User: The target is bacterial aspartate 1-decarboxylase.

Target sequence: MGKIRLMHAKLHRVRVTEANVGYIGSITIDPQLLDRVGILPLEEVDIVNLNNGKRFSTYVFPGEAGTGEVCPNGGAALLCQPGDLLIIYAYEERDRSEVLQQGHHARVIVADENNQIKQFFHQTLIPTEEGKGVSFHSDEIILNGQPKNNPILSEN

Starting binder: REFNLSLSLEEAAELDETVEAMARARRLIAAAGDADGEERERLLAEYRAARQELFRQVDEIAEARGFTEEQKRELWADIQERLKEYRRQQQ

Predicted complex (target, then binder):
């Protein structure tokens, strides 16, 4: 069987609030966002900057709750500027056999312009038969008769 | 750190306004850290509004000057550096 990496959390279109070159390499994130998707302090996250196409990984530090703070620090700050939009994901390692038997659950936030939660939903792997396969389900919020897909197409 | 473009008097005044706006946002978040309940929620709302205003001011400067994305990044870095000097003057 083997191990696979599965996304367990995503912060979609969070906006950089500050970039602090002189601080320890990390990304500081409002714990309201972290707690909602299940990202722990010190957890490694992968980040895509939508404004310049750059990608990097760093560790998470919790900021001040309710601020909407998203602050790349140290070397990460050189890859961002305030106002940039990021996608931030966390992965976890799972046994493939365990996933086929028990499924998998990911939590997704789409942020508004103040990094408050605009949408929250799940993306799920559901076992179809014991140990034989999974089906994918995403709780799509906006319905328009299209095939089920990721509902992250909002421009906000 | 030095901003690479010469500034007119009006441009320097706009930059000073943005440093003050950033300083205000920093004071609001600090005050929220010392508060709880409804007072904390009010201060956080004010902080978020102040942050949006700061972004608007910086965007306005960058657009009025025709800044590239790199020049806008340098503008943000300059504002942050000037904030450090501004805060030292308040000892």

Advisor: All structures and binding effects here are model predictions, so experiments might show something different.

User: The first candidate combines R40L, W76A and Q80I. Binder Arg40 forms a salt bridge with target Glu64 and a hydrogen bond to the Ala65 backbone. Binder Trp76 rests on target Pro82, and Gln80 bonds to the target's Ala19 backbone. Is this variant predicted to hold on more tightly?

Advisor: Seemingly not; its grip loosens greatly, and no reliable bound structure emerges. Leucine and isoleucine cannot make those polar bonds, and alanine covers little of a proline ring, so any of these losses could matter. The starting design remains the running best.

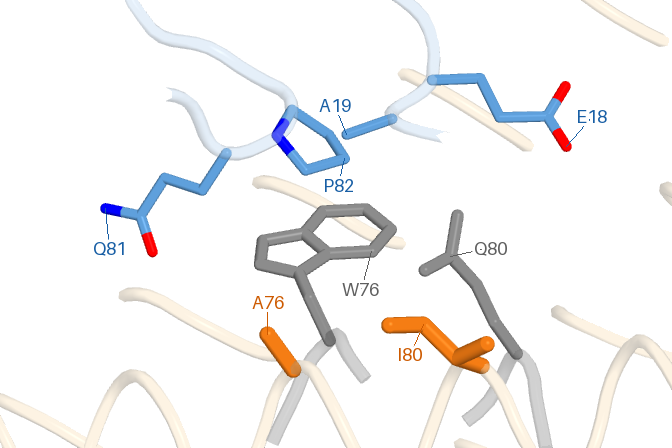
Q80I and W76A superimposed near target Glu18, Ala19, Gln81 and Pro82, with old side chains gray, new ones orange and target residues blue. Dashes in these pictures mark polar contacts in a single prediction; the text counts only contacts that most of the models share.

User: Next come A35S, R48H and E69D. Binder Ala35 has no stable target contact. Arg48 bonds to the target's Gly66 backbone and lies against its Asn114 and Gln116, while binder Glu69 bonds to target Gln81. Which direction does predicted binding move?

Advisor: Upward, making this the running best. His48 keeps the Gly66 bond and nestles against target Thr67 and Asn114. Ser35 makes no lasting contact, and Asp69 only grazes the target. Binder Arg51 trades bonds to the target backbone for one to the Asn114 side chain. The compact histidine may fit this site well, but its share of the gain is unknown.

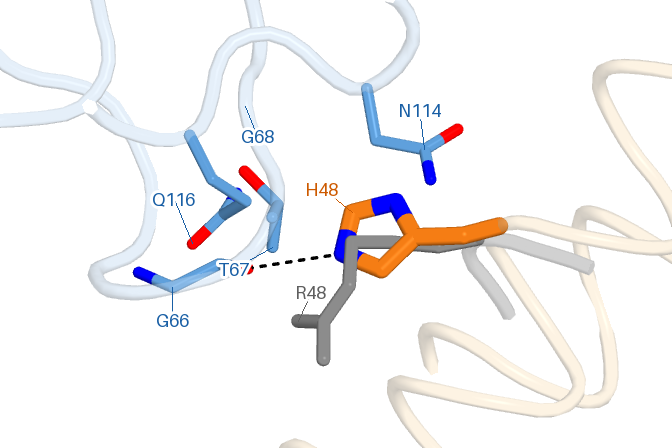
R48H beside target Gly66, Thr67, Asn114 and Gln116.

User: Binder Met22, in the first helix, has no steady partner on the target. Does M22K give better predicted affinity than the running best has?

Advisor: Yes, better affinity, and it is carried forward. Lys22 forms a salt bridge with target Glu18, and binder Arg73 now leans on target Gln81. This substitution comes alone, so the gain belongs to it, probably because a positive charge now complements the acidic glutamate.

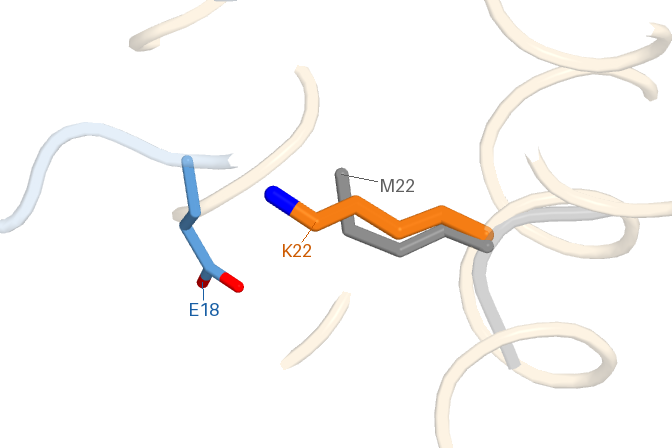
M22K beside target Glu18.

User: Consider R40E with R73Y. Binder Arg40 bonds to the target's Ala65 backbone, and Arg73 lies against target Gln81 and bonds to it through its own backbone. Is a tighter hold expected?

Advisor: Seemingly not; the predicted grip is far looser, with no dependable placement on the target. Glu40 would put negative charge near target Glu64, which may repel it, though the tyrosine could also contribute.

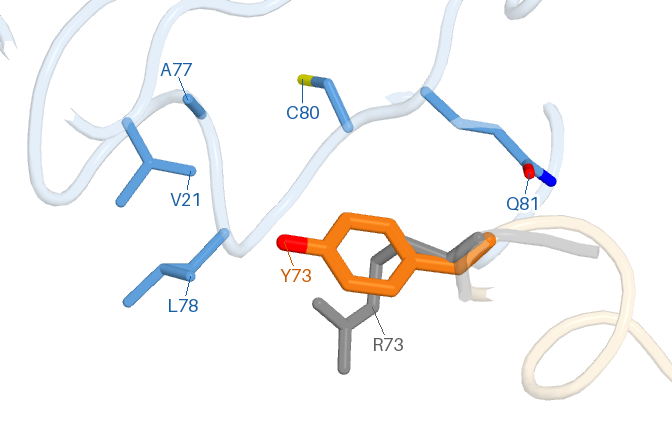
R73Y near target Leu78, Cys80 and Gln81.

User: Another candidate pairs R40G with L44Q. Binder Arg40 has that Ala65 bond, and Leu44 sits against target Gly66 and Thr67. Which way does computed binding go?

Advisor: Steeply downward. Gly40 makes no stable contact. Gln44 picks up the Ala65 backbone bond and touches Gly66, but no longer covers Thr67. Binder His48 loses its Gly66 bond, and Arg73 lets go of target Gln81. Glycine may also destabilize the second helix, since it makes the backbone more flexible.

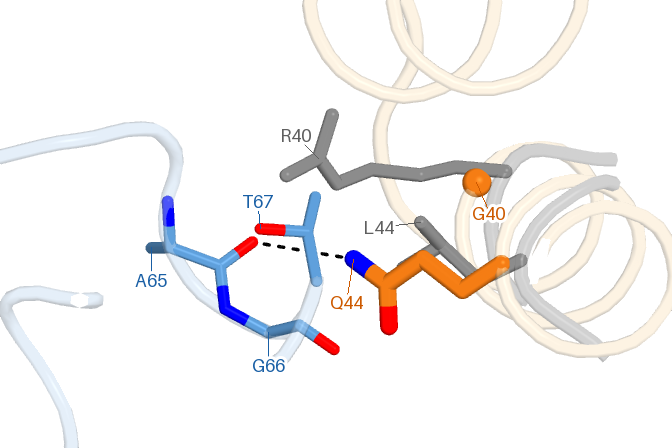
L44Q and R40G beside target Ala65, Gly66 and Thr67.

User: What about L9P and A32V? Neither binder Leu9 nor Ala32 touches the target consistently. Is predicted affinity better than for the running best?

Advisor: Yes, better affinity, so both are kept. Pro9 still has no partner, and Val32 just brushes target Glu64 and Thr67. Elsewhere, binder Arg40 regains its Glu64 salt bridge, Tyr47 settles on Thr67, and the Asp69 backbone bonds to target Gln81. The effect may be indirect, through how the helices sit.

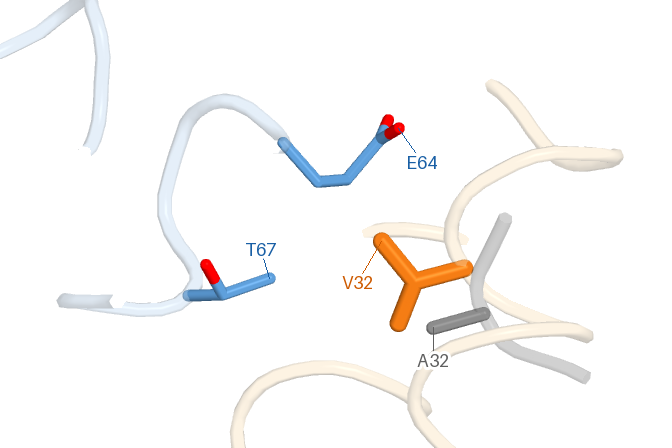
A32V beside target Glu64 and Thr67.

User: Now take F55Q and Q80W. Binder Phe55 lies across target Arg15, Thr17, Pro82 and Gly83, while Gln80 only skims target Glu18. Does the modelled variant hold on more tightly?

Advisor: Seemingly not; its grip loosens sharply. Gln55 bonds to the backbone of Pro82 and Gly83, while Trp80 finds no steady partner. Binder Arg51 loses its bond to target Asn114, and Arg73 its bond to Gln81. The new hydrogen bonds probably cannot replace the broad nonpolar face of the ring.

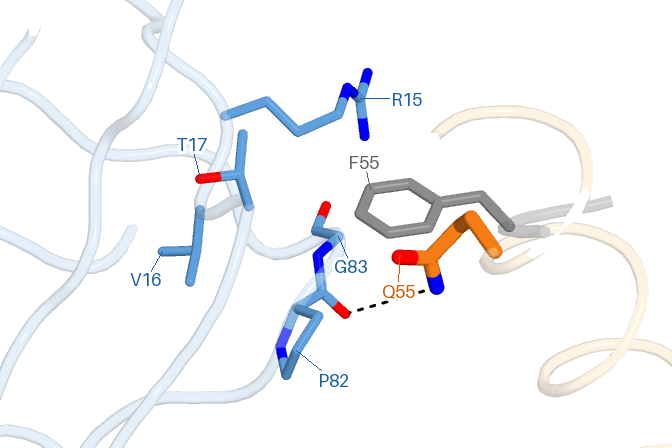
F55Q among target Arg15, Thr17, Pro82 and Gly83.

User: Suppose F55N comes with D69Q. Binder Phe55 covers that same patch, and the Asp69 backbone bonds to target Gln81. Where does predicted binding move?

Advisor: Far downward. Gln69 bonds to Gln81, but Asn55 has no lasting contact, and binder Arg51 again loses its Asn114 bond. Asparagine is likely too small and polar to cover the patch.

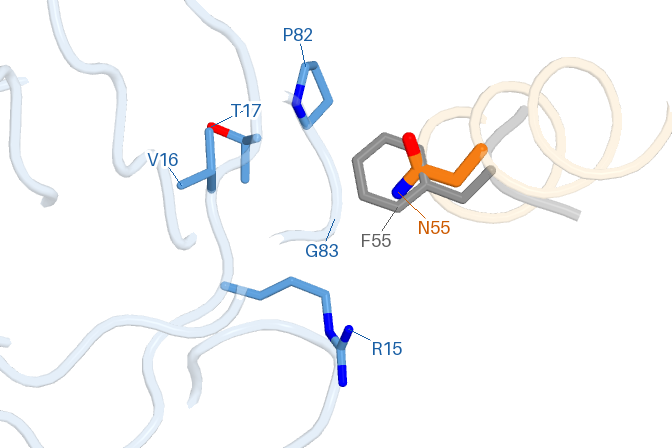
F55N near target Arg15, Thr17, Pro82 and Gly83.

User: The next candidate has Y47L and R51S. Binder Tyr47 rests on target Thr67. Arg51 lies along target Thr17 and bonds to Asn114 and the Glu113 backbone. Does computed affinity beat the running best's?

Advisor: No, much poorer affinity, and the complex cannot be modelled with confidence. Serine presumably cannot span the sites that arginine links, although losing the tyrosine ring may matter too.

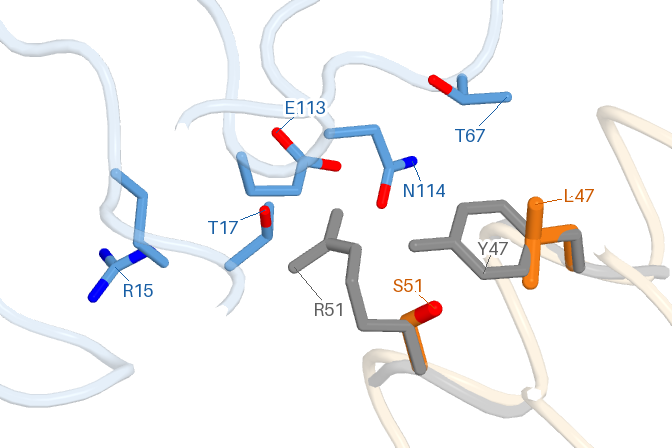
R51S and Y47L superimposed near target Thr17, Thr67, Glu113 and Asn114.

User: Take R40N, Y47R and F55Y together. Binder Arg40 engages target Glu64 and Ala65, Tyr47 touches Thr67, and Phe55 covers the patch around Pro82. Is the predicted hold tighter?

Advisor: Seemingly not; its grip loosens. Asn40 drops out of contact, while Arg47 takes over the Glu64 salt bridge and still touches Thr67. Tyr55 keeps most of the patch and bonds to the target's Val16 backbone. Binder Ile29 leaves Thr67, His48 loses its Gly66 bond, and Arg51 swaps Asn114 for the Thr67 backbone. The relocated salt bridge and retained ring may limit the damage.

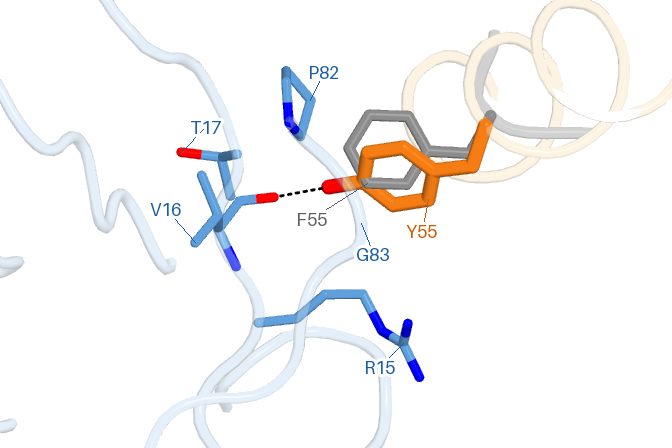
F55Y among target Arg15, Val16, Thr17, Pro82 and Gly83.

User: How about H48L with R73N? Binder His48 bonds to the target's Gly66 backbone and touches Thr67 and Asn114, and the Arg73 backbone bonds to target Gln81. Which direction does modelled binding take?

Advisor: Strongly downward. Asn73 keeps the backbone bond and lies against Gln81, but Leu48 touches only Thr67. Binder Arg51 shifts from the Asn114 side chain to the target backbone, and Asp69 loses its Gln81 bond. Unlike histidine or arginine, leucine has no side-chain hydrogen bond to offer Gly66, which may explain part of the drop.

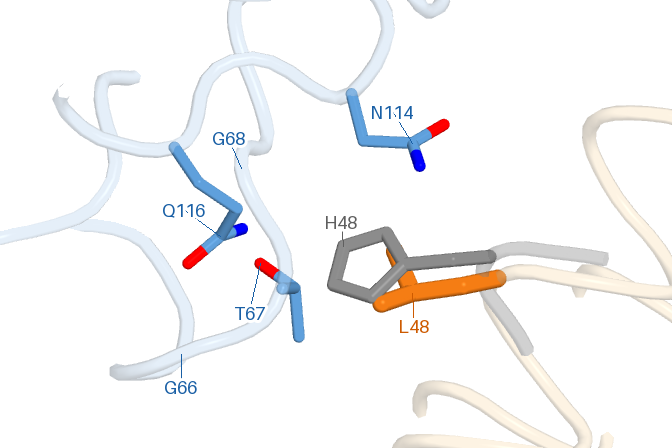
H48L beside target Gly66, Thr67 and Asn114.

User: Here are I29L and R73D. Binder Ile29 rests on target Thr67, and Arg73 has its backbone bond to Gln81. Do they give better predicted affinity than the running best has?

Advisor: No, far poorer affinity, and the binder docks differently. Leu29 lands on the target patch that Phe55 had covered, and Asp73 sits by target Ala65. With the whole arrangement changed, these contacts don't reveal which substitution is responsible.

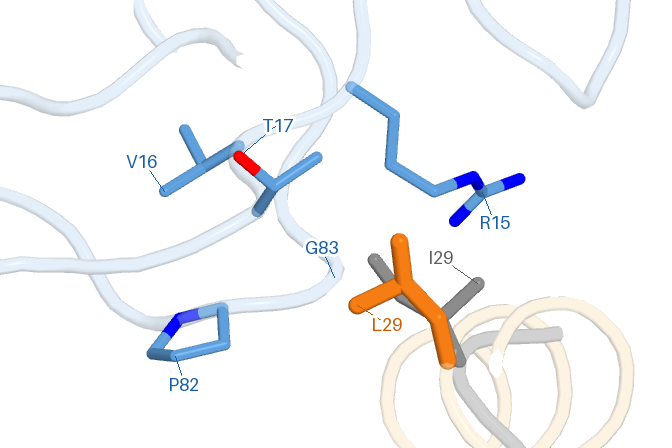
I29L superimposed near target Arg15, Thr17, Pro82 and Gly83.

User: Another pairing is R40E and F55K. Binder Arg40 pairs with target Glu64 and bonds to Ala65, while Phe55 covers the Arg15 and Pro82 patch. Is this variant expected to cling more tightly?

Advisor: Seemingly not; its predicted grip weakens drastically, leaving no trustworthy bound structure. Both substitutions could bring like charges together, Glu40 near target Glu64 and Lys55 near target Arg15.

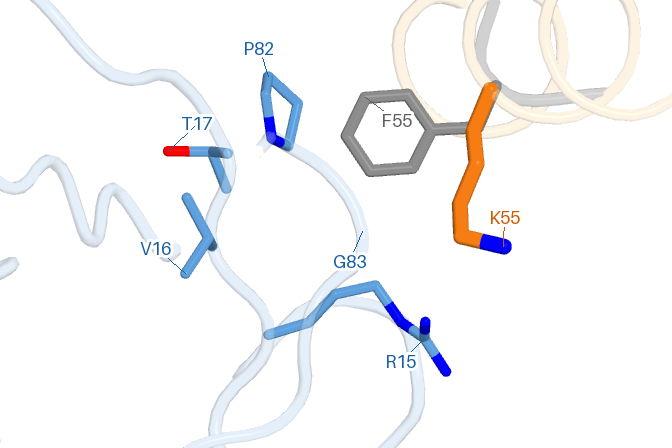
F55K superimposed near target Arg15, Thr17, Pro82 and Gly83.

User: What of I29Y and F55D? Binder Ile29 touches target Thr67, and Phe55 spans Arg15, Thr17, Pro82 and Gly83. Which way does predicted binding shift?

Advisor: A long way downward, and the binder moves on the target. Tyr29 touches target Glu64, Thr67 and Glu69, bonding to Glu69 and the Glu64 backbone. Asp55 makes no steady contact despite the nearby Arg15, and binder Arg51 loses its Asn114 bond. This suggests the patch needs covering more than it needs an opposite charge.

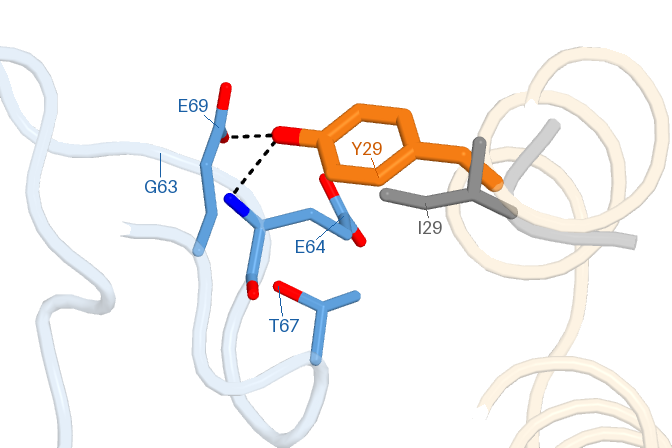
I29Y beside target Glu64, Thr67 and Glu69.

User: Then there are G33L and F55R. Binder Gly33, in a loop, grazes target Glu64, and Phe55 lies on its usual patch. Is computed affinity better than the running best's?

Advisor: No, much poorer affinity, with no convincing docked arrangement. Arg55 may be repelled by target Arg15, and leucine may strain a loop that relies on glycine's flexibility.

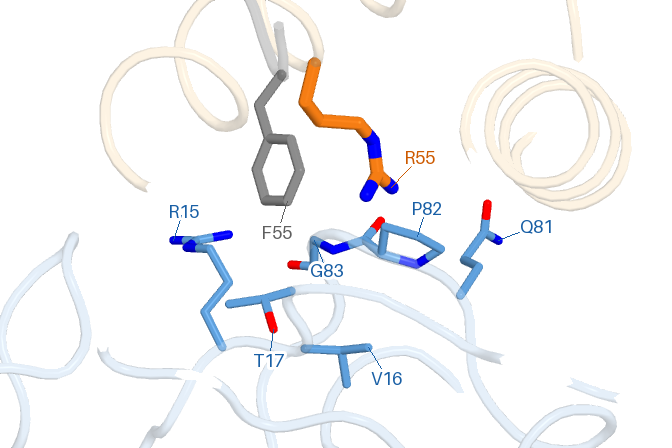
F55R superimposed near target Arg15, Thr17, Pro82 and Gly83.

User: This candidate carries Y47L, R51Q and Q52Y. Binder Tyr47 touches target Thr67, Arg51 reaches Thr17, Glu113 and Asn114, and Gln52 also bonds to Asn114. Does it hold on more tightly in the prediction?

Advisor: Seemingly not; its grip slackens severely, and its position is uncertain. The hydrogen bonds around Asn114 are probably disrupted. However, both Arg51 replacements come with Y47L, so their effects cannot be separated from the leucine's.

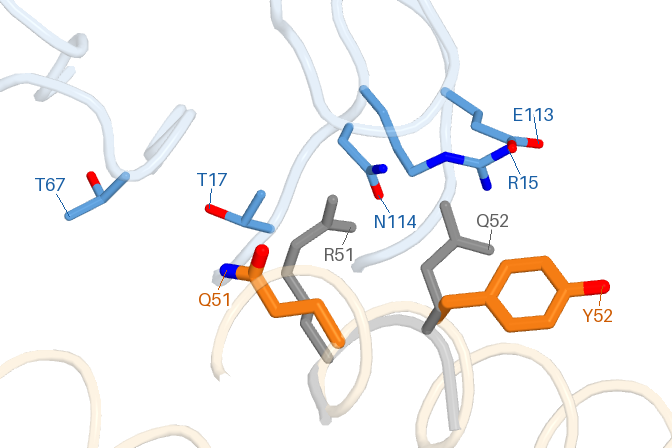
R51Q and Q52Y near target Thr17, Thr67, Glu113 and Asn114.

User: Consider R26K with F55Y. Binder Arg26 lightly touches target Glu18, and Phe55 covers Arg15, Thr17, Pro82 and Gly83. In which direction does expected binding move?

Advisor: Downward. Lys26 still only skims Glu18. Tyr55 bonds to the target's Val16 backbone but now rests only on Pro82, and binder Asp69 loses its Gln81 bond. The hydroxyl may pull the ring out of its best position. Both tyrosine candidates lose less than those without a ring here, though other substitutions always accompany the change.

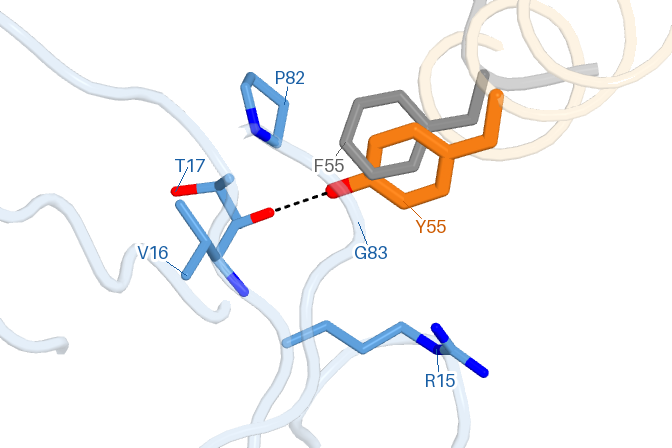
F55Y beside target Arg15, Val16 and Pro82.

User: Next are E14A and I29V. Binder Glu14 has no stable target contact, and Ile29 rests on target Thr67. Do they give better predicted affinity than the running best has?

Advisor: Yes, better affinity, and both are kept. Ala14 has no partner, while Val29 sits against target Glu64. Binder Arg26 now touches Glu64 and forms a salt bridge with target Glu69. Some contacts go, including those of Arg51 with the Asn114 side chain, Phe55 with Thr17, and Asp69 with Gln81. The smaller valine may let the first helix settle against this acidic loop, though E14A could contribute.

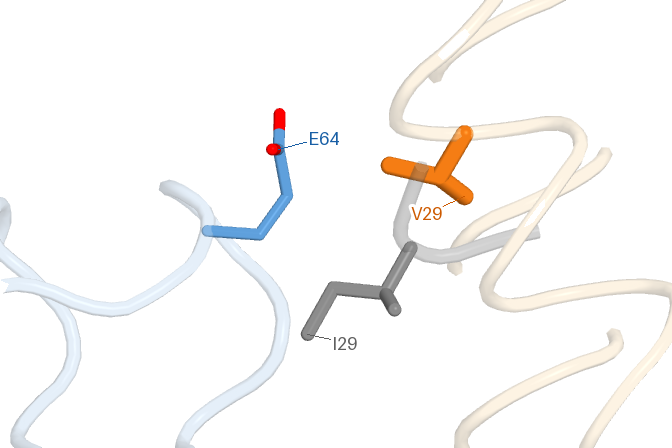
I29V superimposed beside target Glu64.

User: Which design comes out best overall?

Advisor: That last candidate, which carries L9P, E14A, M22K, I29V, A32V, A35S, R48H and E69D. It is predicted to bind far better than the start, with a confidently modelled interface.

Final binder: REFNLSLSPEEAAALDETVEAKARARRLVAAVGDSDGEERERLLAEYHAARQELFRQVDEIAEARGFTDEQKRELWADIQERLKEYRRQQQ

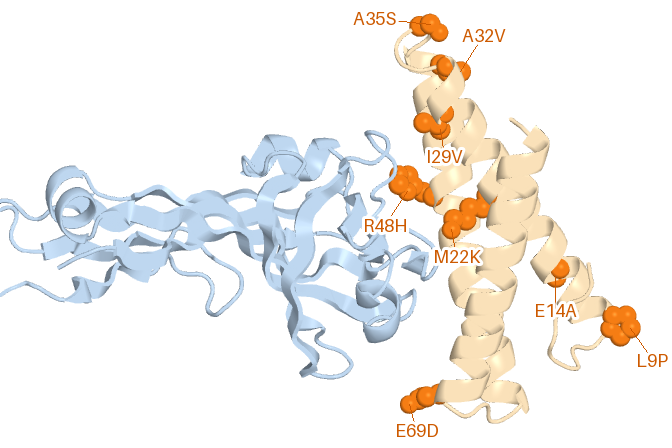
The whole final complex, with the target pale blue, the binder pale orange and side chains that differ from the start as orange spheres.

User: What does this target want from a binder?

Advisor: The predictions favor positive side chains facing its acidic residues: binder Lys22 and Arg87 at target Glu18, Arg26 at Glu69, and Arg40 at Glu64. Only Lys22 is supported by a lone substitution, so the other preferences are inferences.

The second helix carries much of the interface. Binder Leu44 and Tyr47 cover the target's Gly66 and Thr67 loop, where position 48 suits a hydrogen-bond donor such as histidine. Long, polar Arg51 and Gln52 engage target Asn114. Position 55 favors phenylalanine over target Arg15, Pro82 and Gly83. Nearby, binder Trp76 covers Pro82 and Arg73 bonds to Gln81, while compact, nonpolar Val29 fits against Glu64.

The predictions argue against polar or charged replacements for the ring at 55, acidic, short or nonpolar residues at 40, leucine at 48, and shortening Tyr47 and Arg51 together. A new hydrogen bond does not appear to make up for lost packing on this surface.